A binder for this site on alpha-ketoglutarate decarboxylase from Flavobacteriia faces a mixed chemical problem. Aromatic and aliphatic side chains spread across a set of strands and the helices beside them, with lysines, hydroxyl groups and exposed backbone close by. Covering such a surface means displacing water from nonpolar groups without leaving polar ones buried and unpaired. All structures and effects described here are computed, and none is confirmed by experiment.

Target sequence: MFLFLFLFHFFLYSQKNNNSSFWDKVQFGGGINLNFSNQNTIIGLSPSAIYNFNEKIATGISISYLYVKDRNVLDALNVYGAGVLFRYQPIDEIQLSTEFEQNFLKQGNISQTVPALYLGAGYNINANINAGIRYDLLYDKNKSIYPSAITPFIRIYF

Starting binder sequence: SKEEEERPLKSAAIAQAIVDALVQALKDDPEDSDDEVESAKAMGAIFLGYVNSTVDEALEEVRSQ

In silico complex, binder last:
Amino acid sequence: MFLFLFLFHFFLYSQKNNNSSFWDKVQFGGGINLNFSNQNTIIGLSPSAIYNFNEKIATGISISYLYVKDRNVLDALNVYGAGVLFRYQPIDEIQLSTEFEQNFLKQGNISQTVPALYLGAGYNINANINAGIRYDLLYDKNKSIYPSAITPFIRIYF
Amino acid sequence: SKEEEERPLKSAAIAQAIVDALVQALKDDPEDSDDEVESAKAMGAIFLGYVNSTVDEALEEVRSQ
């Protein structure tokens, strides 16, 4: 659903707003999620598009794919996510964010959905790279993808 | 339990407060257009719609146990 809404919205804006001021406010990029332990491996990418309302406040959409392999489980877990986010940058060094992400988990023949509501805080390493942590307000240890409600992230935007 | 019901409700309240604060900040800035404020409201409504639907499902699960 989010992908179709994003593409449809993008198509309409392309037809209606062929001016550079709209595109000057858009950033493309995403996040990288990695977790390596003795028991499992998590590798993920989350492409996203961000629209900046002003210097401090932005909104955006994302999609994600995570590969999760637990060495005690035969089938890998594939996670396909889509989300809507808001970002607030109160000062040049700090980004705060909130994101709702609906995750579709597939492991062998088993499928389920797991929602997440993240609050995040990150430090701007430079103009393009932000690194930080996020807390899942809806974390459920029996359902969630990650071993903890707190997950580190790296975000890159151009 | 009381804690099991409070967590989803607190999550929804936090999400609502964040969106309301961000929209209000855009309204208060004279450099932001009415179109920008309306776009933020629309995105906020989408965001909160998903959050509230998820919280409602979580509450029903707890209350049915």
């Amino acid at each position: 659903m989010f992908l179709f809404l994003f593409l449809f919205h993008f198509f309409l804006y392309s037809q209606k707003n062929n001016n550079s001021s709209f595109w000057d406010k858009v950033q493309f990029g995403g996040g990288i999620n990695l977790n390596f332990s003795n028991q499992n491996t998590i590798i993920g990418l989350s492409p996203s598009a961000i629209y900046n309302f002003n210097e401090k406040i932005a909104t955006g959409i994302s999609i994600s794919y995570l590969y999760v392999k637990d060495r005690n489980v035969l089938d890998a877990l594939n996670v396909y996510g889509a989300g809507v986010l808001f970002r607030y940058q109160p000062i040049d060094e700090i980004q705060l964010s909130t994101e709702f992400e609906q995750n579709f988990l597939k492991q062998g023949n088993i499928s389920q959905t797991v929602p997440a509501l993240y609050l995040g805080a990150g430090y701007n390493i430079n103009a393009n790279i932000n690194a930080g942590i996020r807390y899942d307000l809806l974390y459920d240890k029996n359902k969630s993808i990650y071993p903890s409600a707190i997950t580190p992230f790296i975000r890159i935007y151009f | 339990s009381k804690e099991e019901e409070e967590r989803p409700l607190k999550s929804a309240a936090i999400a609502q407060a964040i969106v309301d604060a961000l929209v209000q900040a855009l309204k208060d800035d004279p450099e932001d257009s009415d179109d920008e404020v309306e776009s933020a409201k629309a995105m906020g409504a989408i965001f909160l719609g998903y959050v509230n639907s998820t919280v409602d499902e979580a509450l029903e699960e707890v209350r049915s146990q």

The 65-residue minibinder lays two helices against the target, joined by a loop. Each variant is made from, and compared with, the best design so far, called the baseline.

With A15M and E36H, predicted affinity falls sharply. In the baseline, binder E36 on the second helix forms a salt bridge with target K25 and a hydrogen bond with target Y51, while A15 on the first helix only grazes target L117. A mostly neutral histidine would probably give up the salt bridge, but the variant cannot be placed reliably, so the cause remains uncertain.

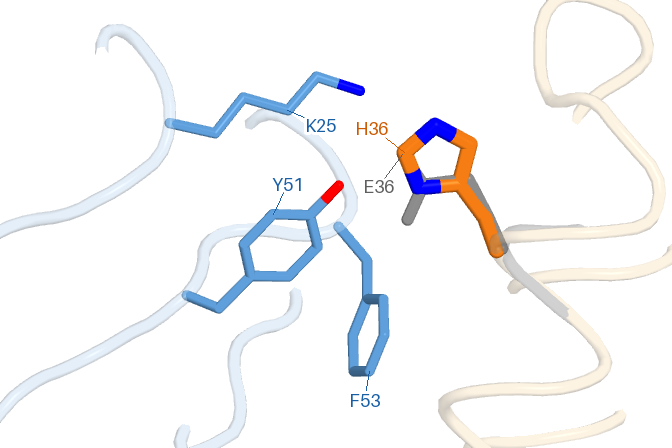
E36H is laid onto the baseline pose, with the old side chain in gray, the new one in orange and target K25, Y51 and F53 in blue. These views use one predicted model apiece and draw its polar contacts as dashes; the discussion ignores those that don't recur across predictions.

Pairing E36M with S39Q brings a large fall in predicted affinity. Methionine has no charge to offer target K25, and glutamine lengthens a serine that scarcely reached target F53. No dependable complex emerges, but the two variants so far share the loss of the acid at binder position 36, which suggests that it matters.

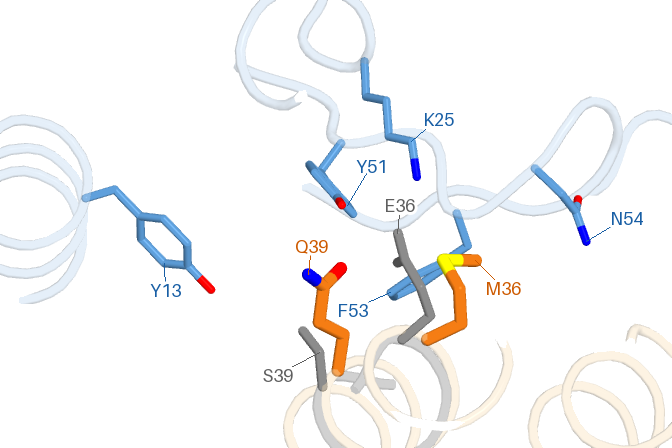
E36M and S39Q are overlaid on the baseline pose near target Y13, K25, Y51 and F53.

For E36D with S39F, predicted affinity rises greatly. The shorter acid keeps its bonds to target K25 and Y51 and adds hydrogen bonding to Y13. One helical turn along, binder F39 rests against target F10, Y13, Y51 and F53, an aromatic cluster that should suit a ring. Binder V19, I46 and Y50 also gain contacts. Either edit could be responsible, and both enter the baseline.

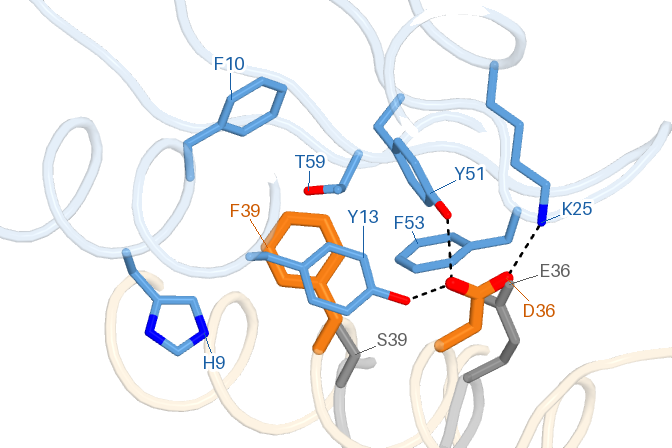
E36D and S39F appear with target F10, Y13, K25, Y51 and F53.

L26F and D35N together make predicted affinity fall steeply. Binder L26, late in the first helix, normally lies against target F53 and I57, and D35 pairs with target K16. The larger ring may not fit, and the amide forfeits a salt bridge, but there is no trustworthy pose in which to check either idea.

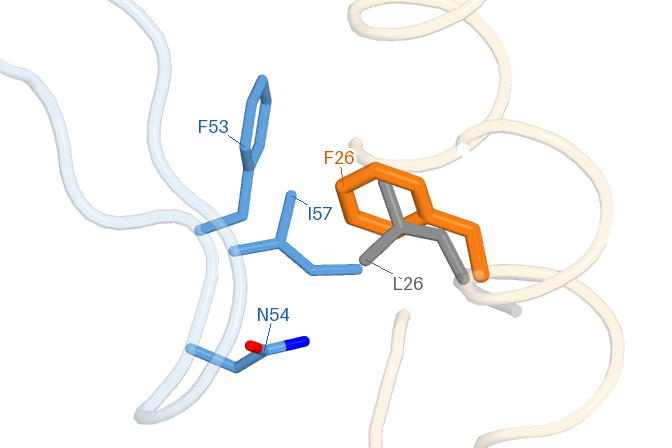
L26F is shown beside target F53, N54 and I57.

With V19Q and D35S, predicted affinity falls. Binder Q19 still meets target F86, though it brings a polar amide to a nonpolar ring. Binder S35 makes a backbone hydrogen bond with target Y13 but lacks the salt bridge to K16, and binder F47 loses touch with target T98. Any of these changes could contribute.

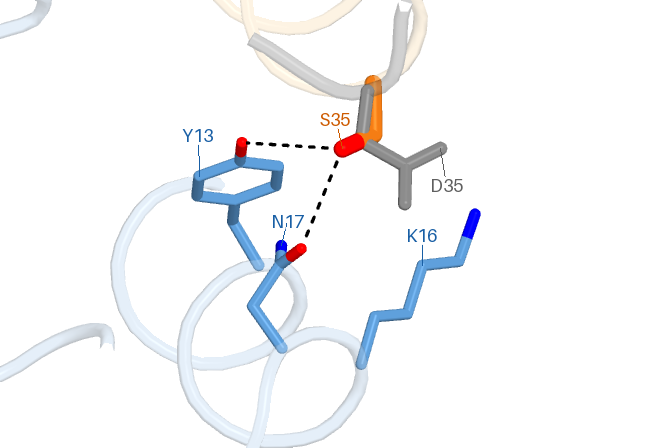
D35S is drawn with target Y13, K16 and N17.

The variant carrying A15D and L26I shows a large fall in predicted affinity. Aspartate puts a charge near target L117, where shedding water would be costly. Isoleucine branches closer to the backbone than leucine and may fit target F53 and I57 less well. Both explanations are tentative because the binder's placement is unresolved.

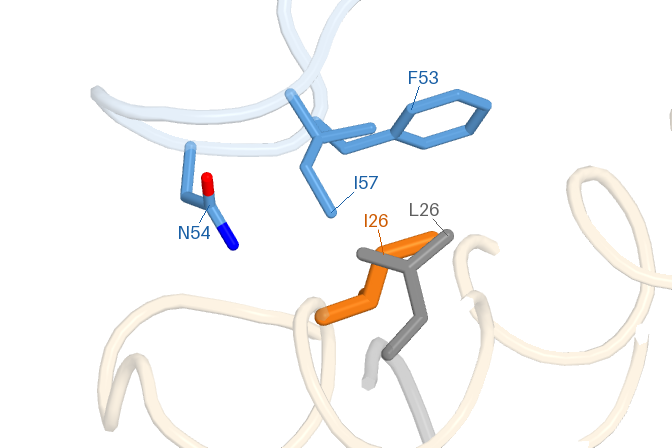
L26I appears next to target F53, N54 and I57.

A42G, F47Y and Y50R leave predicted affinity about level. Binder Y47 keeps the phenylalanine's broad footprint on the strands, including target V84, F86, F100 and L117, and its hydroxyl bonds to T98. Binder R50 gives up target F6 and a bond to the F2 backbone but gains a hydrogen bond to Q102. Position 42 remains at the fringe of target H9. Gains and losses may cancel, and the baseline stands.

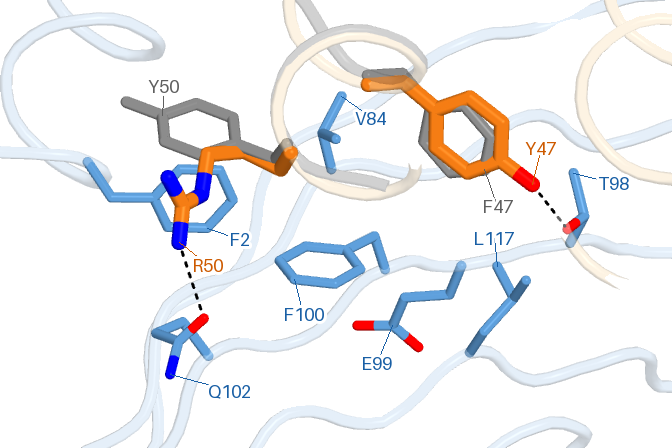
F47Y and Y50R are shown among target F2, V84, T98, F100, Q102 and L117.

Under S33N, A42I and F47V, predicted affinity falls a long way. Binder V47 reaches target F6 but no longer covers T98, E99 or L117, and binder L22 loses target Y88. New packing, including binder I42 against target H9, does not compensate, while N33 in the loop remains peripheral. Since tyrosine was tolerated at position 47, removal of the ring is the likeliest cause.

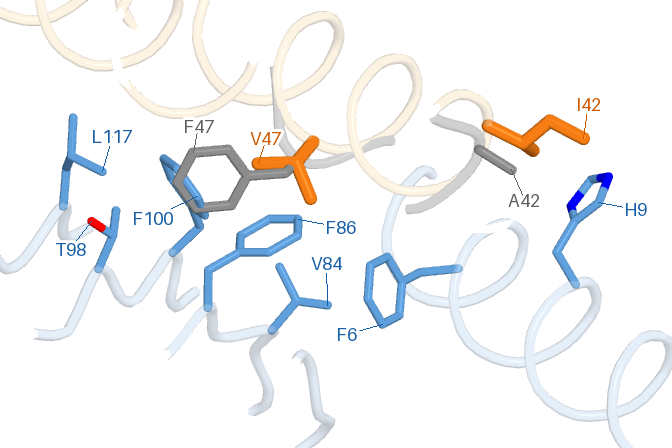
F47V and A42I are drawn with target F6, H9, F86, T98, F100 and L117.

Combining F39L with Y50G changes predicted affinity little. Binder L39 holds on to target Y13, Y51 and F53 while losing F10. Glycine at position 50 gives up nearly all the tyrosine's contact with target F2, F6 and F100. A side chain can apparently touch a good deal of surface without being essential, although new contacts from binder M43 and T54 may offset the loss.

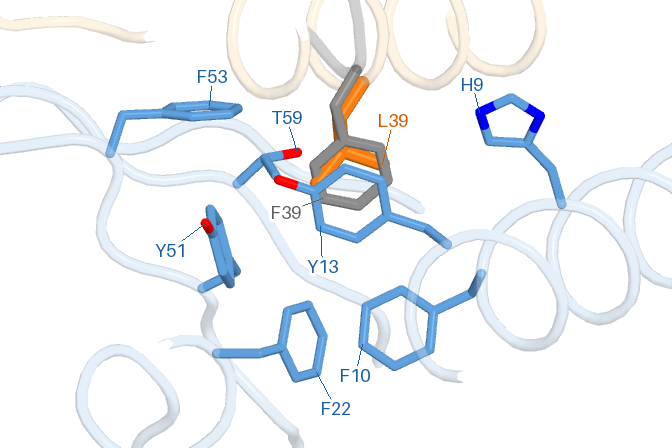
F39L is shown among target F10, Y13, F22, Y51 and F53.

With D32V and T54S, predicted affinity rises. In the binder's loop, V32 rests against target N54 where aspartate made a hydrogen bond, and binder D29 takes over as a bonding partner. On the second helix, S54 meets target F100 and P115 just as threonine did. The loop rearrangement is a plausible source of the gain, though it is not isolated, and both edits are carried forward.

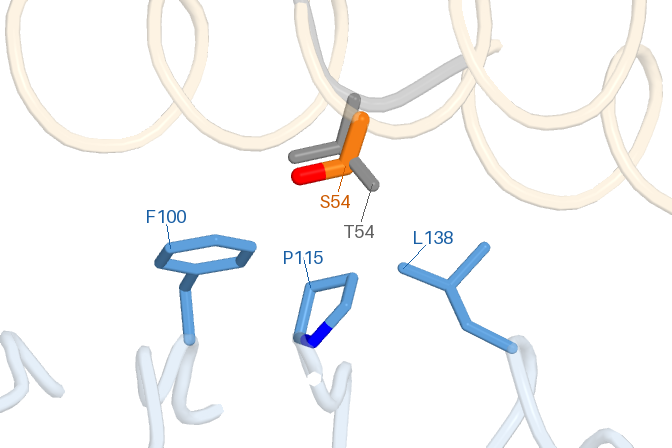
T54S appears with target F100, P115 and L138.

L26F, F39D and E61L produce a steep fall in predicted affinity. Aspartate would bring a charge into the aromatic cluster around target Y51, leucine cannot keep binder E61's salt bridge with target K143, and F26 may again crowd target F53 and I57. With no reliable structure, these possible costs cannot be separated.

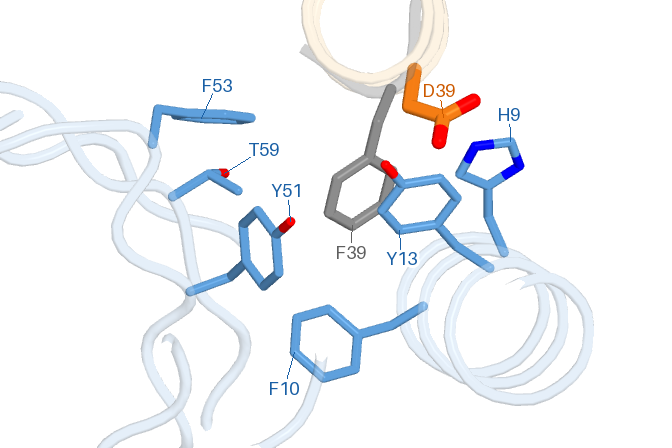
F39D is superimposed on the baseline pose amid target H9, F10, Y13, Y51 and F53.

After F39S and E61R, predicted affinity is essentially unchanged. Binder S39 hydrogen-bonds to target H9 and still touches F10, but loses Y13, Y51 and F53. Binder R61 replaces the salt bridge to target K143 with a like-charge encounter. The contacts do not explain so mild a result, which cautions against crediting F39 alone for the earlier rise.

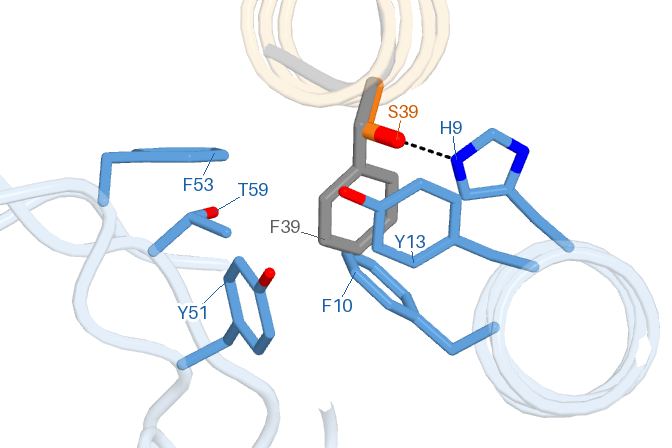
F39S is drawn beside target H9, F10, Y13, Y51 and F53.

R7K with D29E holds predicted affinity roughly steady. Near the start of the first helix, lysine keeps arginine's hydrogen bond to the backbone of target Y139 but not the one to L137. Binder E29 only brushes target N54, and V32 loses that contact too. These polar bonds may be worth little because water can replace them.

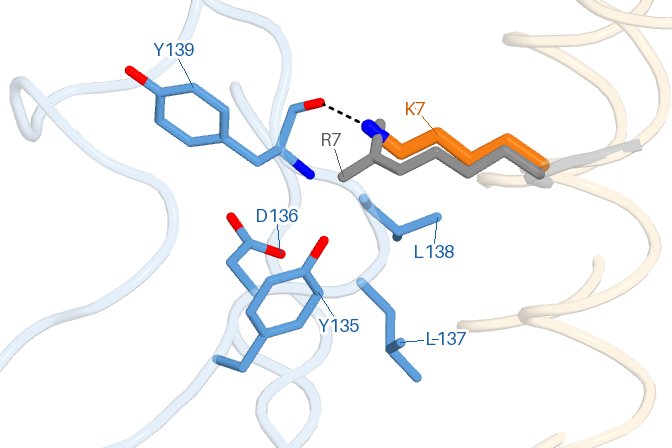
R7K is shown along the target stretch from Y135 to Y139.

For M43I and Y50G, predicted affinity stays about where it was. Binder I43 keeps target T59 and adds F6 and F86, while G50 again withdraws from target F2 and F6. Extra packing at one position may balance the loss at the other, or the tyrosine may simply contribute little.

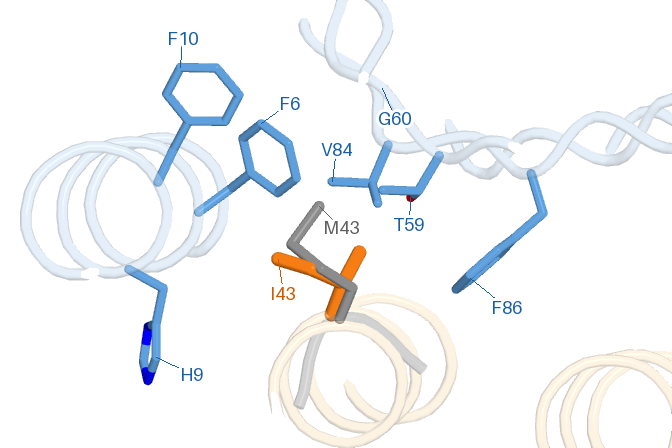
M43I appears among target F6, F10, T59 and F86.

P8L, D36E and Y50L make predicted affinity rise. Binder L8 just reaches target L138, where proline had no consistent contact, and leucine generally suits a helix better. The restored E36 keeps its bonds to target K25 and Y51 but not Y13, so the extra bond from aspartate seems dispensable. Binder L50 covers target F2, F6 and F100 as tyrosine did, and binder E61 no longer lies near the like charge of target D140. No single edit can claim the gain, and all three join the baseline.

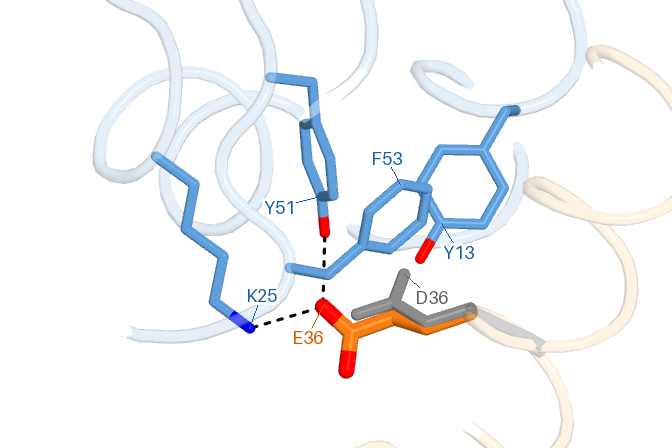
D36E is drawn with target Y13, K25, Y51 and F53.

With S11Q, L22V and E61A, predicted affinity falls. Binder Q11 preserves the serine's hydrogen bond to the backbone of target L137. The shorter V22 keeps target F86 but cannot reach I57 or Y88, and A61 loses the salt bridge to target K143. Because an earlier variant tolerated charge reversal at position 61, the lost packing at position 22 is the more probable cause.

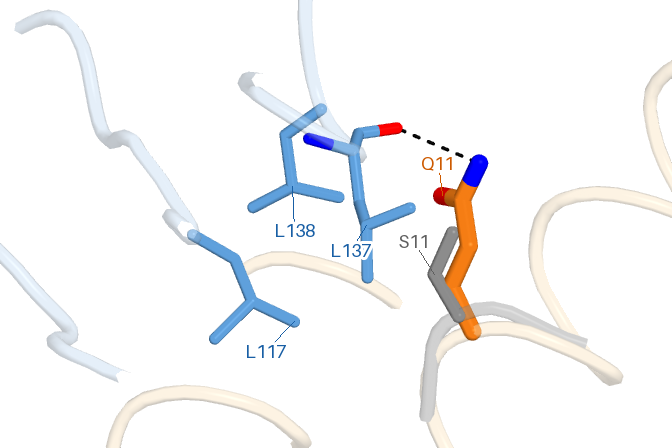
S11Q is shown near target L117, L137 and L138.

M43L and L50G have no clear effect on predicted affinity. Binder L43 stays on target T59 but leaves F10, and G50 retains only glancing contact with target F2 and F100. This agrees with the other variants that put glycine at position 50, and suggests that position 43 accepts several nonpolar shapes.

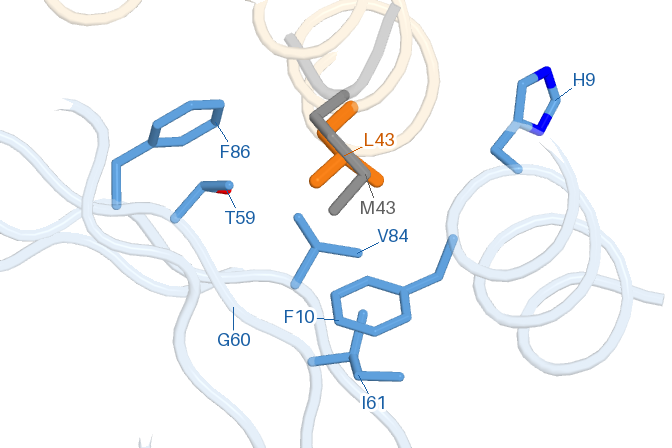
M43L appears beside target F10, T59, G60 and F86.

L26I with F39R brings a sharp fall in predicted affinity. The binder shifts to a different pose, in which neither new side chain keeps a consistent target contact. Arginine may be unwelcome among target F10, Y13, Y51 and F53, but L26I has accompanied a large fall before and could be enough by itself.

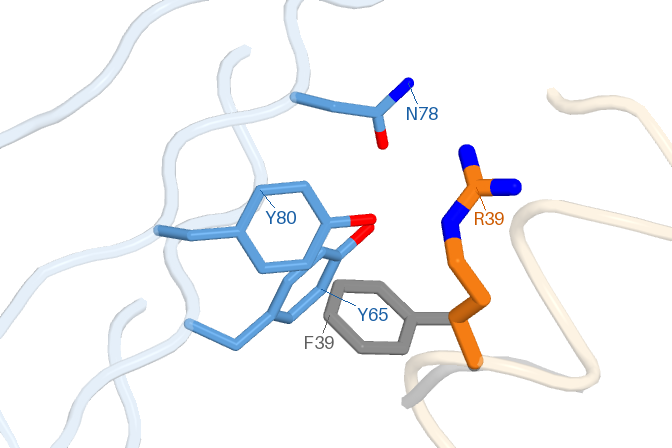
F39R is shown with the baseline binder laid onto the variant's pose, near target Y65, N78 and Y80.

The best design overall is the baseline formed by P8L, D36E and Y50L. It differs from the start by P8L, D32V, S39F, Y50L and T54S, with position 36 back at glutamate. Its predicted affinity is far higher than the starting design's, and its interface is modelled with confidence.

Final binder sequence: SKEEEERLLKSAAIAQAIVDALVQALKDDPEVSDDEVEFAKAMGAIFLGLVNSSVDEALEEVRSQ

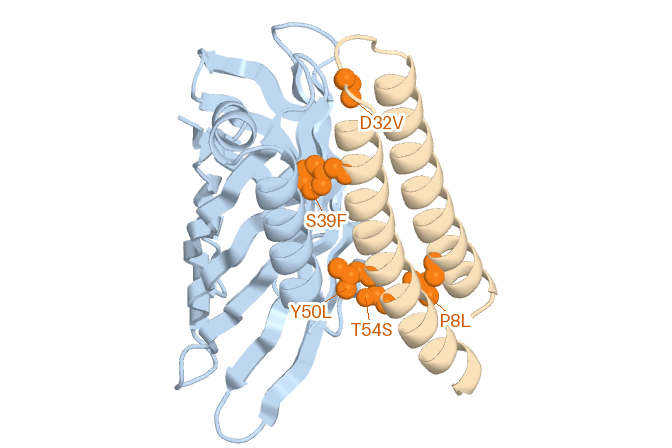
The whole final complex shows the target in pale blue and the binder in pale orange, with orange spheres for the side chains that differ from the start.

The predictions favor a binder that covers the target's strands with well-fitted nonpolar side chains and supplies an acid beside target K25 and Y51. That means an aromatic ring at binder position 47, leucines at 22 and 26 around target I57, and either glutamate or aspartate at 36. The best design fills the aromatic cluster with binder F39, although uncharged leucine and serine are tolerated there. Binder R7 and S11 bond to the target's loop backbone, and D35 pairs with target K16. Binder position 43 accepts methionine, isoleucine or leucine, and position 50 is more permissive still.

The predictions argue against removing the acid at binder position 36 and perhaps 35, shrinking 22 or 47, replacing L26 with phenylalanine or isoleucine, or putting a charge at 39 or an acid at 15. Each of these preferences is inferred from edits made in combination, so those that recur across variants, at positions 26 and 36, deserve the most weight.